The starting design is a 116-residue nanobody (VHH) modelled against a helical face of its target, the ribonuclease P protein component from Hydrogenimonas. All structures and binding outcomes described here are computed predictions rather than measurements.

Target sequence: MHFESLKRTADFNRVYKSNKRWHDKAFVLFAVPSKKGYGVGFVASKKIGNAVKRARAKRRLRALFLKMAPTLKKGEYVLVAKPPVLELPFSELEKAFNRAIKRLDIGQ

Starting nanobody: QLQLVESGGGLVQAGGSLRLSCTASGSTTQMGWFRQGPGKEREFVAVINVPDGTSYYVDSVKGRFTISRDNAKNTLYLQMNSLKSEDTAVYYCAALSNPPTGRIYWGKGTRVTVSS

Folding the sequences together gives this model.
């Protein structure tokens, strides 16, 4: 299974307009189902904090995504960090992602 | 294209130890181990963030398995101690590469059999 990074602003905008979105305390997950393949993007805004904190938030989300990726349907995904992503135990991030998978029906 | 080559699998008695290795052909941002037992779905074992070394484990292996990386050799390790029969599986290395694209790459796997 291969996931490609979303590269262009238009790619992100397409995914952001999706009806398949789930707001959790640690992140927001956007998904656009697709038969063409897989794509992923990670976003951390100034609300997370300084550049060091934003980079750490993205690293935590990337590790989480790597764990969960084998269970996902084909599609394009964006994970937007929220401040709690920096402090919650990784097990809580896993539970949050599993809730999103079930709620959005994006699991294989 | 990133290539991942695992090694170090084999037959070991319960309570024993084994170290798996995975060499990556290029840059990675996260690397991890997954396993697939007989008749089961592939499951997560451990992941490491390449830049800072932060790691996460599935609960069933915490305290027994250690994921680590030698950045100079571009090699990922999984030290497996106190092995149990339920650890029997094909172990797969995985990596998330960094720009220009974020892709997940898989190795072909290395078999670990734990006998009682």
């Amino acid at each position: 299974m291969h996931f490609e990074s979303l590269k262009r602003t238009a790619d992100f905008n397409r995914v952001y307009k999706s009806n398949k979105r789930w707001h959790d305390k640690a992140f927001v997950l956007f998904a656009v189902p697709s038969k063409k393949g897989y794509g992923v993007g990670f976003v951390a805004s100034k609300k997370i904090g300084n550049a060091v904190k934003r980079a750490r938030a993205k690293r935590r989300l990337r590790a989480l995504f790597l764990k969960m990726a084998p269970t996902l349907k084909k599609g394009e995904y964006v994970l937007v960090a929220k401040p709690p992503v920096l402090e919650l135990p990784f097990s809580e991030l896993e539970k949050a992602f599993n809730r999103a998978i079930k709620r959005l029906d994006i699991g294989q | 294209q990133l290539q991942l080559v695992e090694s170090g699998g084999g037959l070991v008695q319960a309570g024993g130890s084994l170290r798996l290795s995975c060499t990556a052909s290029g840059s990675t941002t996260q690397m991890g181990w997954f396993r697939q037992g007989p008749g089961k779905e592939r499951e997560f074992v451990a992941v490491i963030n390449v830049p800072d070394g932060t790691s996460y484990y599935v609960d069933s292996v915490k305290g027994r398995f250690t994921i680590s990386r030698d950045n100079a050799k571009n090699t990922l390790y999984l030290q497996m101690n106190s092995l149990k029969s339920e650890d029997t599986a094909v172990y797969y290395c995985a990596a998330l590469s960094n720009p220009p694209t974020g892709r997940i790459y898989w190795g072909k796997g290395t078999r670990v059999t734990v006998s009682s």

Numbering is sequential along each chain and follows no antibody scheme. Binder Asn49, Pro51 and Asp52 gather around target Arg59, with Asp52 forming a salt bridge, while binder Gln30, Leu96 and Ser97 meet target Arg62. Further along the helix, binder Phe34 covers target Leu66, Lys67 and Pro70. At the end of the binder's CDR3 loop, Arg103, Ile104 and Trp106 lie against the target's N-terminus. Each mutant is compared with its parent, the best design so far.

## Asn49Trp/Leu96Glu

Asn49Trp/Leu96Glu is predicted to weaken binding greatly. In the parent, Asn49 rests against target Arg59 and Leu96 against target Arg62. Glutamate could in principle pair with that arginine, but the mutant cannot be placed reliably on the target, and the two effects cannot be separated.

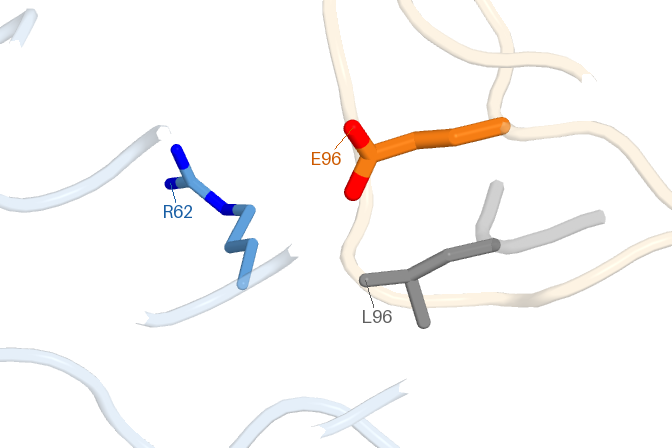
Leu96Glu beside target Arg62, with the old side chain gray, the new one orange and the target residue blue. In every panel, a dashed line is a polar contact in that particular model; the description keeps to bonds found in a majority of the models.

## Asn49Trp/Pro100Asp

Predicted binding weakens sharply with Asn49Trp/Pro100Asp. Pro100 has no steady contact to lose, and the mutant's position is uncertain. Tryptophan features in both mutants so far, suggesting it is too bulky beside target Arg59, although removing a proline could also loosen CDR3.

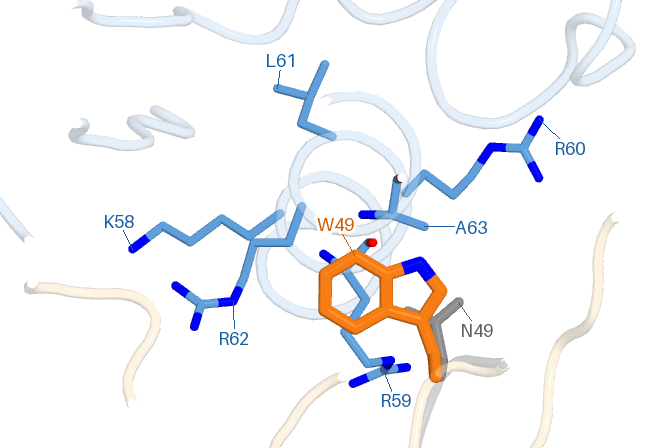
An overlay of Asn49Trp near target residues Lys58 to Ala63.

## Thr29Tyr/Asn49Met

Thr29Tyr/Asn49Met is predicted to weaken binding. Thr29 only grazes target Arg62, and Asn49 lies against Arg59. Both small polar residues become larger and more hydrophobic, but without a dependable model of the complex the cause stays open.

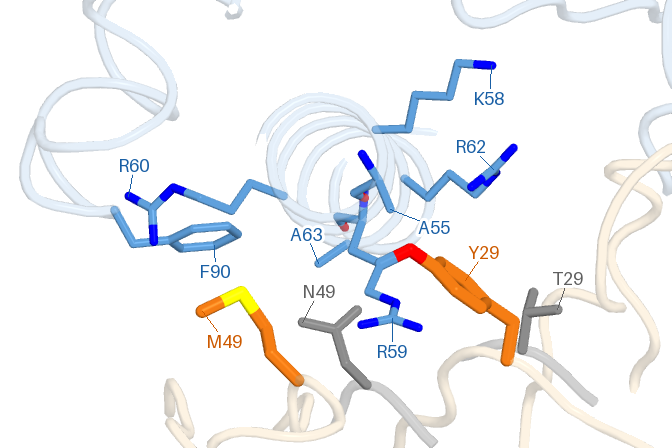
Thr29Tyr/Asn49Met with target residues including Arg59, Arg62 and Ala63.

## Gly32Phe/Pro100Thr

With Gly32Phe/Pro100Thr, binding is expected to weaken greatly. Gly32 just reaches target Leu66, while Pro100 has no lasting partner. No clear binding mode emerges. A ring replacing glycine may hold the surfaces apart, though this pair does not isolate that effect.

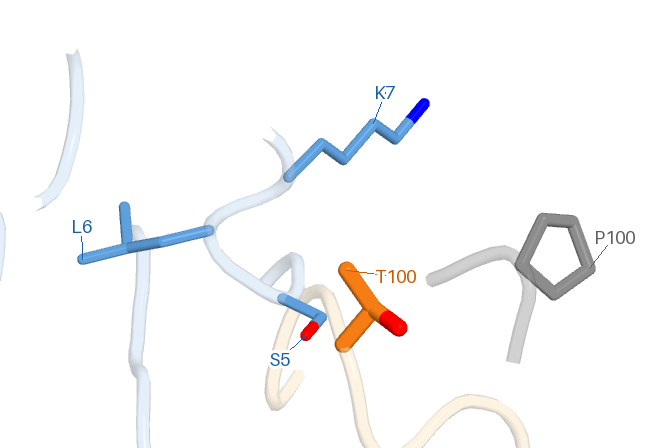
An overlay of Pro100Thr near target Ser5, Leu6 and Lys7.

## Gln30Trp/Leu96Asp

Much weaker binding is predicted for Gln30Trp/Leu96Asp. Both original residues touch target Arg62, and Gln30 also hydrogen-bonds to it and contacts Ala63. The mutant has no trustworthy placement, leaving bulk at position 30 and charge at position 96 as possible causes.

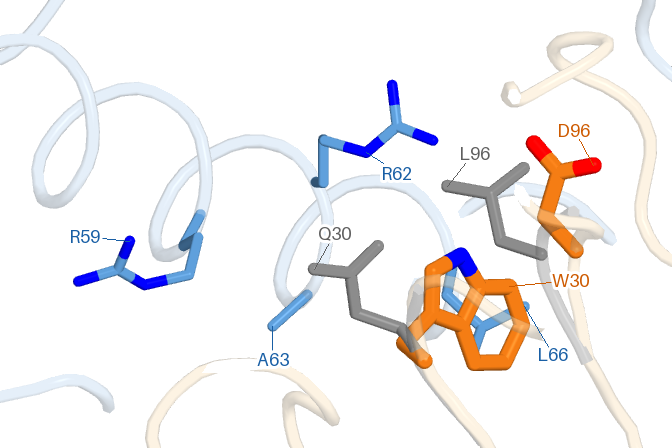
An overlay of Gln30Trp/Leu96Asp with target Arg59, Arg62, Ala63 and Leu66.

## Pro51Asp/Thr101Phe

Pro51Asp/Thr101Phe is predicted to strengthen binding greatly and becomes the parent. Asp51 keeps proline's contact with target Arg59 and adds a salt bridge to it. Whereas Thr101 only brushed target Ser5, Phe101 settles between a helix (Asp11, Phe12) and the sheet (Gly39, Val40, Gly41, Glu76).

Nearby, binder Leu96, Pro100 and Arg103 gain contacts with target Val40, Arg8 and Gly39, respectively. The ring plausibly anchors CDR3 while the acid complements the basic helix, but neither can be credited alone.

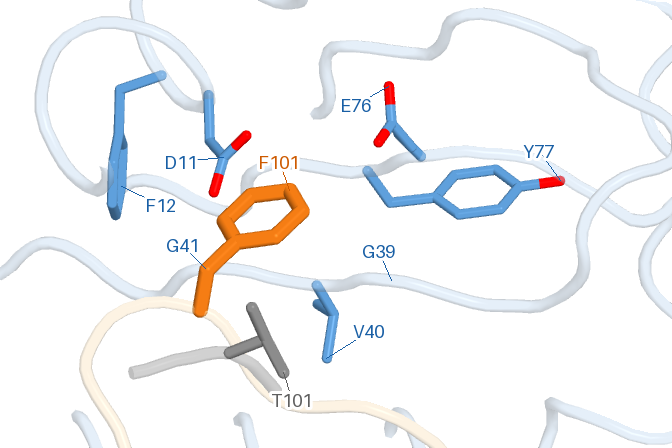
An overlay of Thr101Phe among target Asp11, Phe12, Gly39 to Gly41, Glu76 and Tyr77.

## Tyr56Phe/Ala94Tyr

Tyr56Phe/Ala94Tyr severely weakens predicted binding. Tyr56 hydrogen-bonds to target Arg60 and leans on Ala63 and Phe90, while Ala94 scarcely meets target Leu66. Phenylalanine lacks the hydroxyl, and tyrosine at 94 may crowd the interface. The mutant's arrangement is too uncertain to distinguish these explanations.

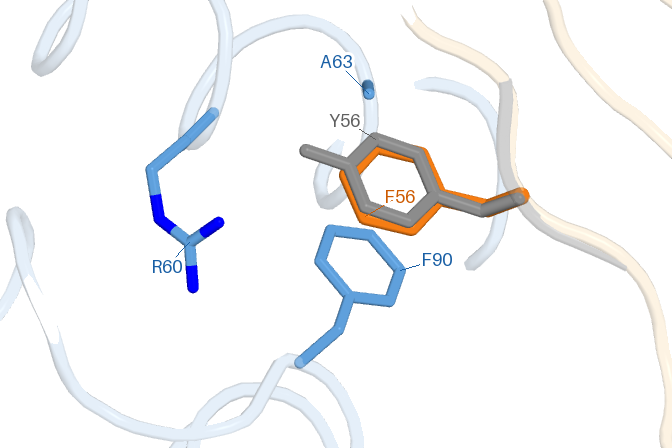
An overlay of Tyr56Phe with target Arg60, Ala63 and Phe90.

## Gly102Ser/Ile104Leu

Binding is predicted to strengthen with Gly102Ser/Ile104Leu, and both mutations are carried forward. Ser102 retains glycine's backbone hydrogen bond with target Val40. Ile104 touched target Tyr38, Phe65 and Leu66; Leu104 keeps only Tyr38 but bonds to it backbone to backbone.

This suggests that pairing along the target strand is worth more than the packing given up. Elsewhere, Asp51 gains a salt bridge to target Arg62 as Leu96 leaves that residue, Gln30 reaches target Leu66, and Phe101 reaches target Val15.

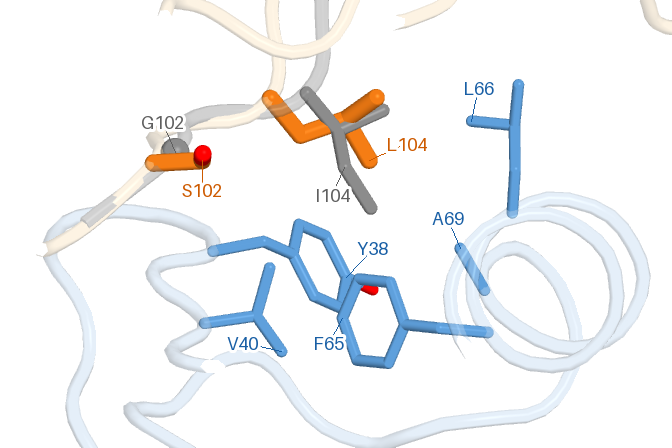
Gly102Ser/Ile104Leu with target Tyr38, Val40, Phe65, Leu66 and Ala69.

## Gly32Val

Gly32Val alone is predicted to weaken binding greatly. Like glycine, valine hardly touches target Leu66, but its neighbours shift. Binder Leu96 gains contact with Leu66, Val47 loses it, and Asp51 loses its salt bridges to target Arg59 and Arg62. Even a modest side chain here appears to disturb how the helix seats.

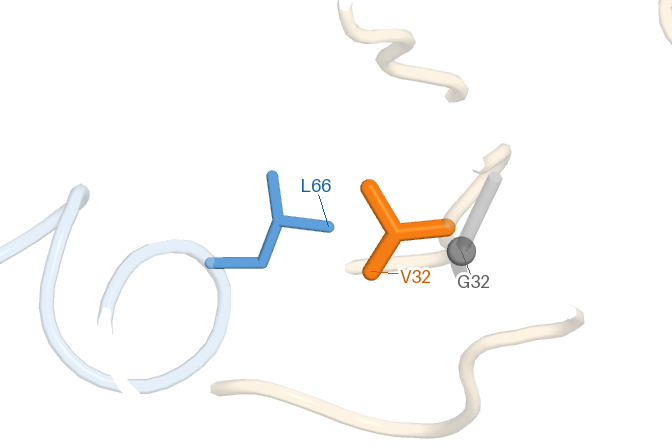
Gly32Val opposite target Leu66.

## Asn49Met/Leu104Ile

For Asn49Met/Leu104Ile, the prediction is far weaker binding. Met49 touches target Arg59 and Ala63 but lacks asparagine's hydrogen bond to Arg62, and Asp51 loses its bridge to that arginine. Ile104 returns to target Phe65 and Leu66, giving up the backbone bond with Tyr38. Binder Gln30 and Leu96 gain helix contacts, which apparently do not compensate.

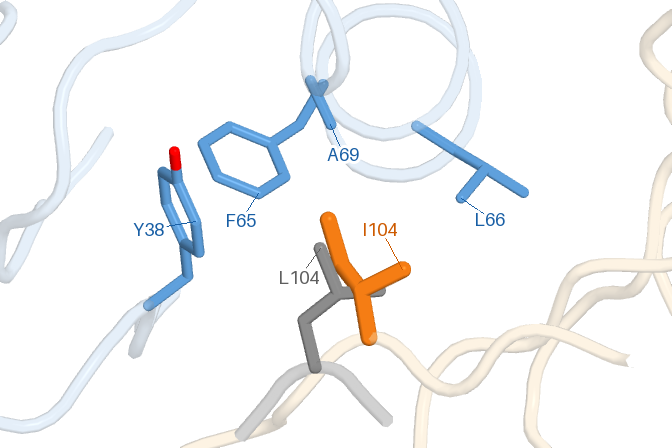
Leu104Ile with target Tyr38, Phe65, Leu66 and Ala69.

## Leu96Arg

Leu96Arg is expected to weaken binding drastically. In this parent, Leu96 nestles against target Val40, Phe42 and Phe65. The mutant yields no convincing complex, probably because a long, charged side chain suits this hydrophobic patch poorly. The earlier acidic replacements are consistent with a preference for a nonpolar residue.

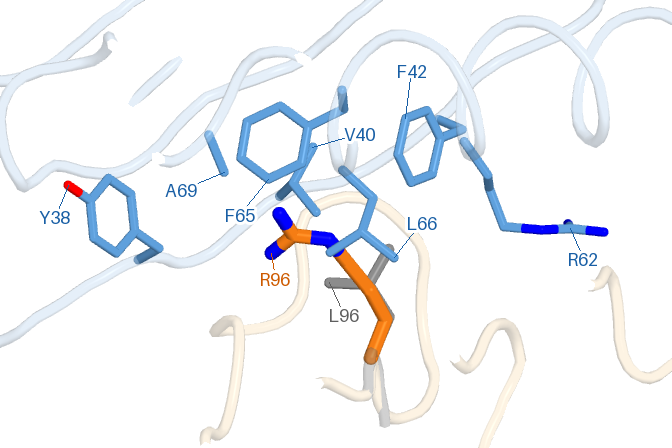
An overlay of Leu96Arg with target residues including Val40, Phe42 and Phe65.

## Leu96Thr/Pro100Glu

Modelled binding weakens greatly with Leu96Thr/Pro100Glu. Threonine offers less nonpolar surface than leucine to target Val40, Phe42 and Phe65, and glutamate replaces a proline that now rests on target Arg8 and Phe12. Either could cost packing, but the new contacts cannot be established.

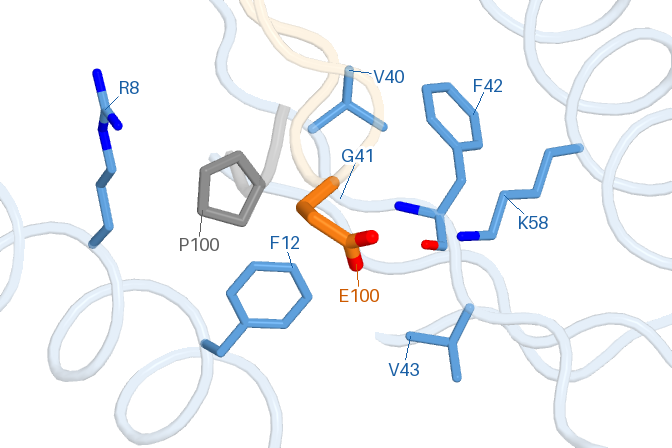
An overlay of Pro100Glu with target residues including Arg8 and Phe12.

## Gln30Val

Gln30Val is predicted to strengthen binding and joins the parent. Valine touches the same target residues as glutamine, Arg62 and Leu66, while binder Asn49 gains a hydrogen bond to the backbone of target Arg59. A compact nonpolar side chain may fit better against the leucine and the arginine's aliphatic stem.

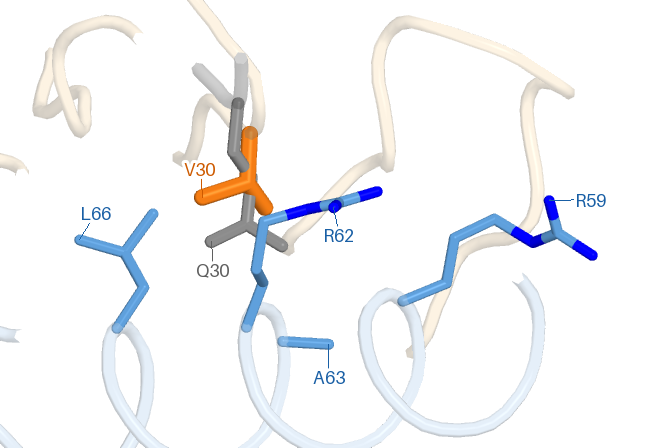
Gln30Val with target Arg59, Arg62, Ala63 and Leu66.

## Gly32Trp/Asp51Tyr

A large weakening of binding is predicted for Gly32Trp/Asp51Tyr. Tyrosine removes the charge behind Asp51's salt bridges to target Arg59 and Arg62, and tryptophan adds bulk where Gly32 skims target Leu66. The mutant cannot be positioned with confidence, but crowding would agree with Gly32Val.

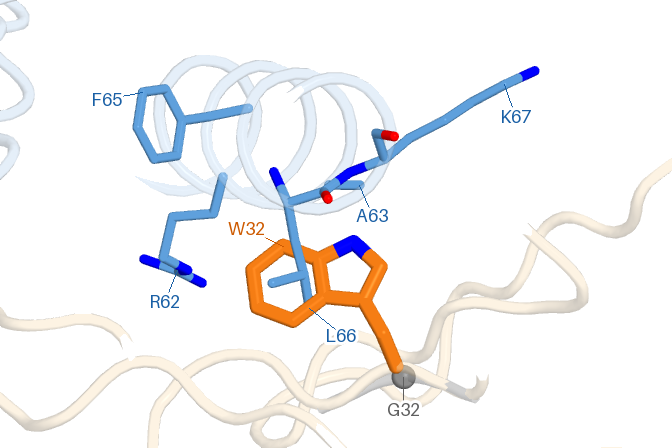
An overlay of Gly32Trp with target Arg62, Ala63, Phe65, Leu66 and Lys67.

## Thr29Ile/Arg103Phe

Thr29Ile/Arg103Phe leaves predicted binding about the same, so the parent stays. Position 29 still touches target Arg62, and position 103 still touches Gly39. Removing Arg103 sacrifices a salt bridge with target Glu76 but also takes a positive charge away from target Arg14, effects that may cancel. Binder Tyr56 gains a hydrogen bond to target Arg60.

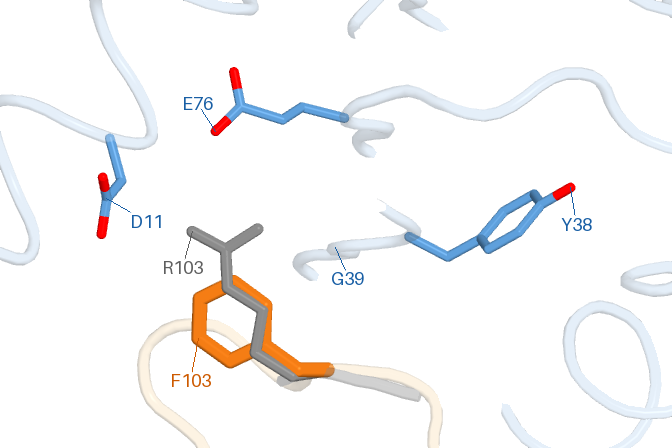
Arg103Phe with target Asp11, Tyr38, Gly39 and Glu76.

## Val47Ile

Little change in binding is predicted for Val47Ile, which is not retained. Isoleucine keeps valine's contacts with target Ala63 and Leu66 and extends to Lys67. There seems to be room for the extra carbon but no clear benefit.

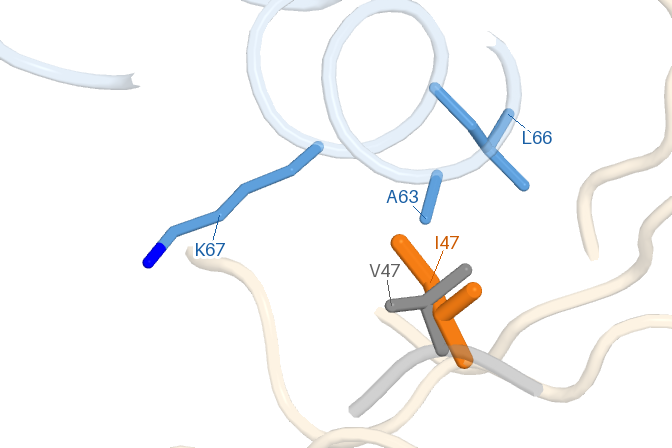
Val47Ile with target Ala63, Leu66 and Lys67.

## Met31Gln/Asn49Leu

With Met31Gln/Asn49Leu, predicted binding is essentially unchanged and the parent stands. Position 31 remains at the fringe of target Leu66. Leu49 lies against target Arg59 and Ala63 without asparagine's hydrogen bonds, and Asp51 loses its bridge to target Arg62. Packing may offset these losses. Because Met49 made similar contacts, Leu104Ile may explain much of the drop with Asn49Met/Leu104Ile, although no single mutant confirms this.

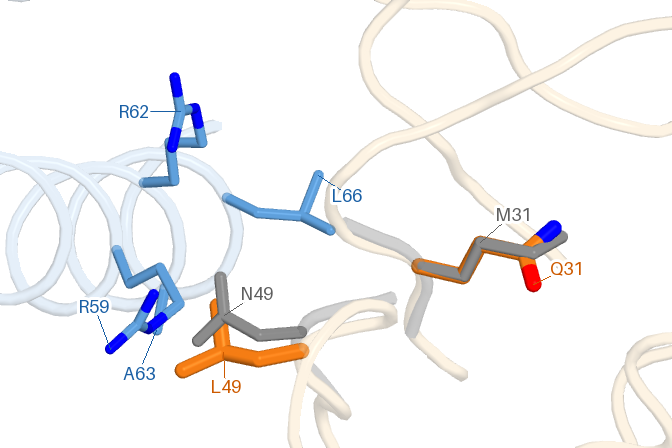
Met31Gln/Asn49Leu with target Arg59, Arg62, Ala63 and Leu66.

## The best design and what the target wants

The best design carries Gln30Val/Pro51Asp/Thr101Phe/Gly102Ser/Ile104Leu and is predicted to bind far more strongly than the start, with a confidently modelled interface.

Final nanobody: QLQLVESGGGLVQAGGSLRLSCTASGSTTVMGWFRQGPGKEREFVAVINVDDGTSYYVDSVKGRFTISRDNAKNTLYLQMNSLKSEDTAVYYCAALSNPPFSRLYWGKGTRVTVSS

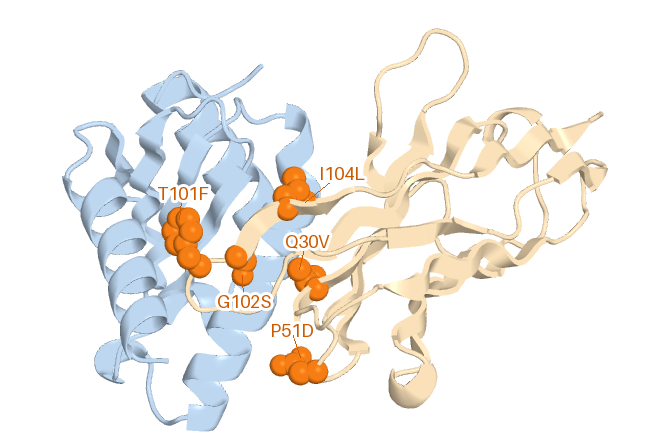
The whole final complex, with the target pale blue, the binder pale orange and side chains that differ from the start as orange spheres.

Along the target's basic helix, the predictions favor acids at binder positions 51 and 52 facing Arg59, with Asp51 also reaching Arg62. They favor a compact nonpolar residue at 30 and glycine at 32, opposite target Leu66. Binder Phe34, Phe44 and Tyr56 supply the surrounding aromatic packing.

At the target's sheet, the favored design places Leu96 on the hydrophobic patch of Val40, Phe42 and Phe65, and an aromatic ring at 101 between the sheet and the Phe12 helix. Binder Ser102 and Leu104 pair their backbones with target Val40 and Tyr38.

Binder positions 29, 31, 47 and 103 appear tolerant of some change, and 49 accepts leucine in the pair tested. The predictions argue against added bulk at 32 and charged or polar residues at 96. On the less direct evidence of paired mutations, they also disfavor tryptophan or methionine at 49 and isoleucine at 104.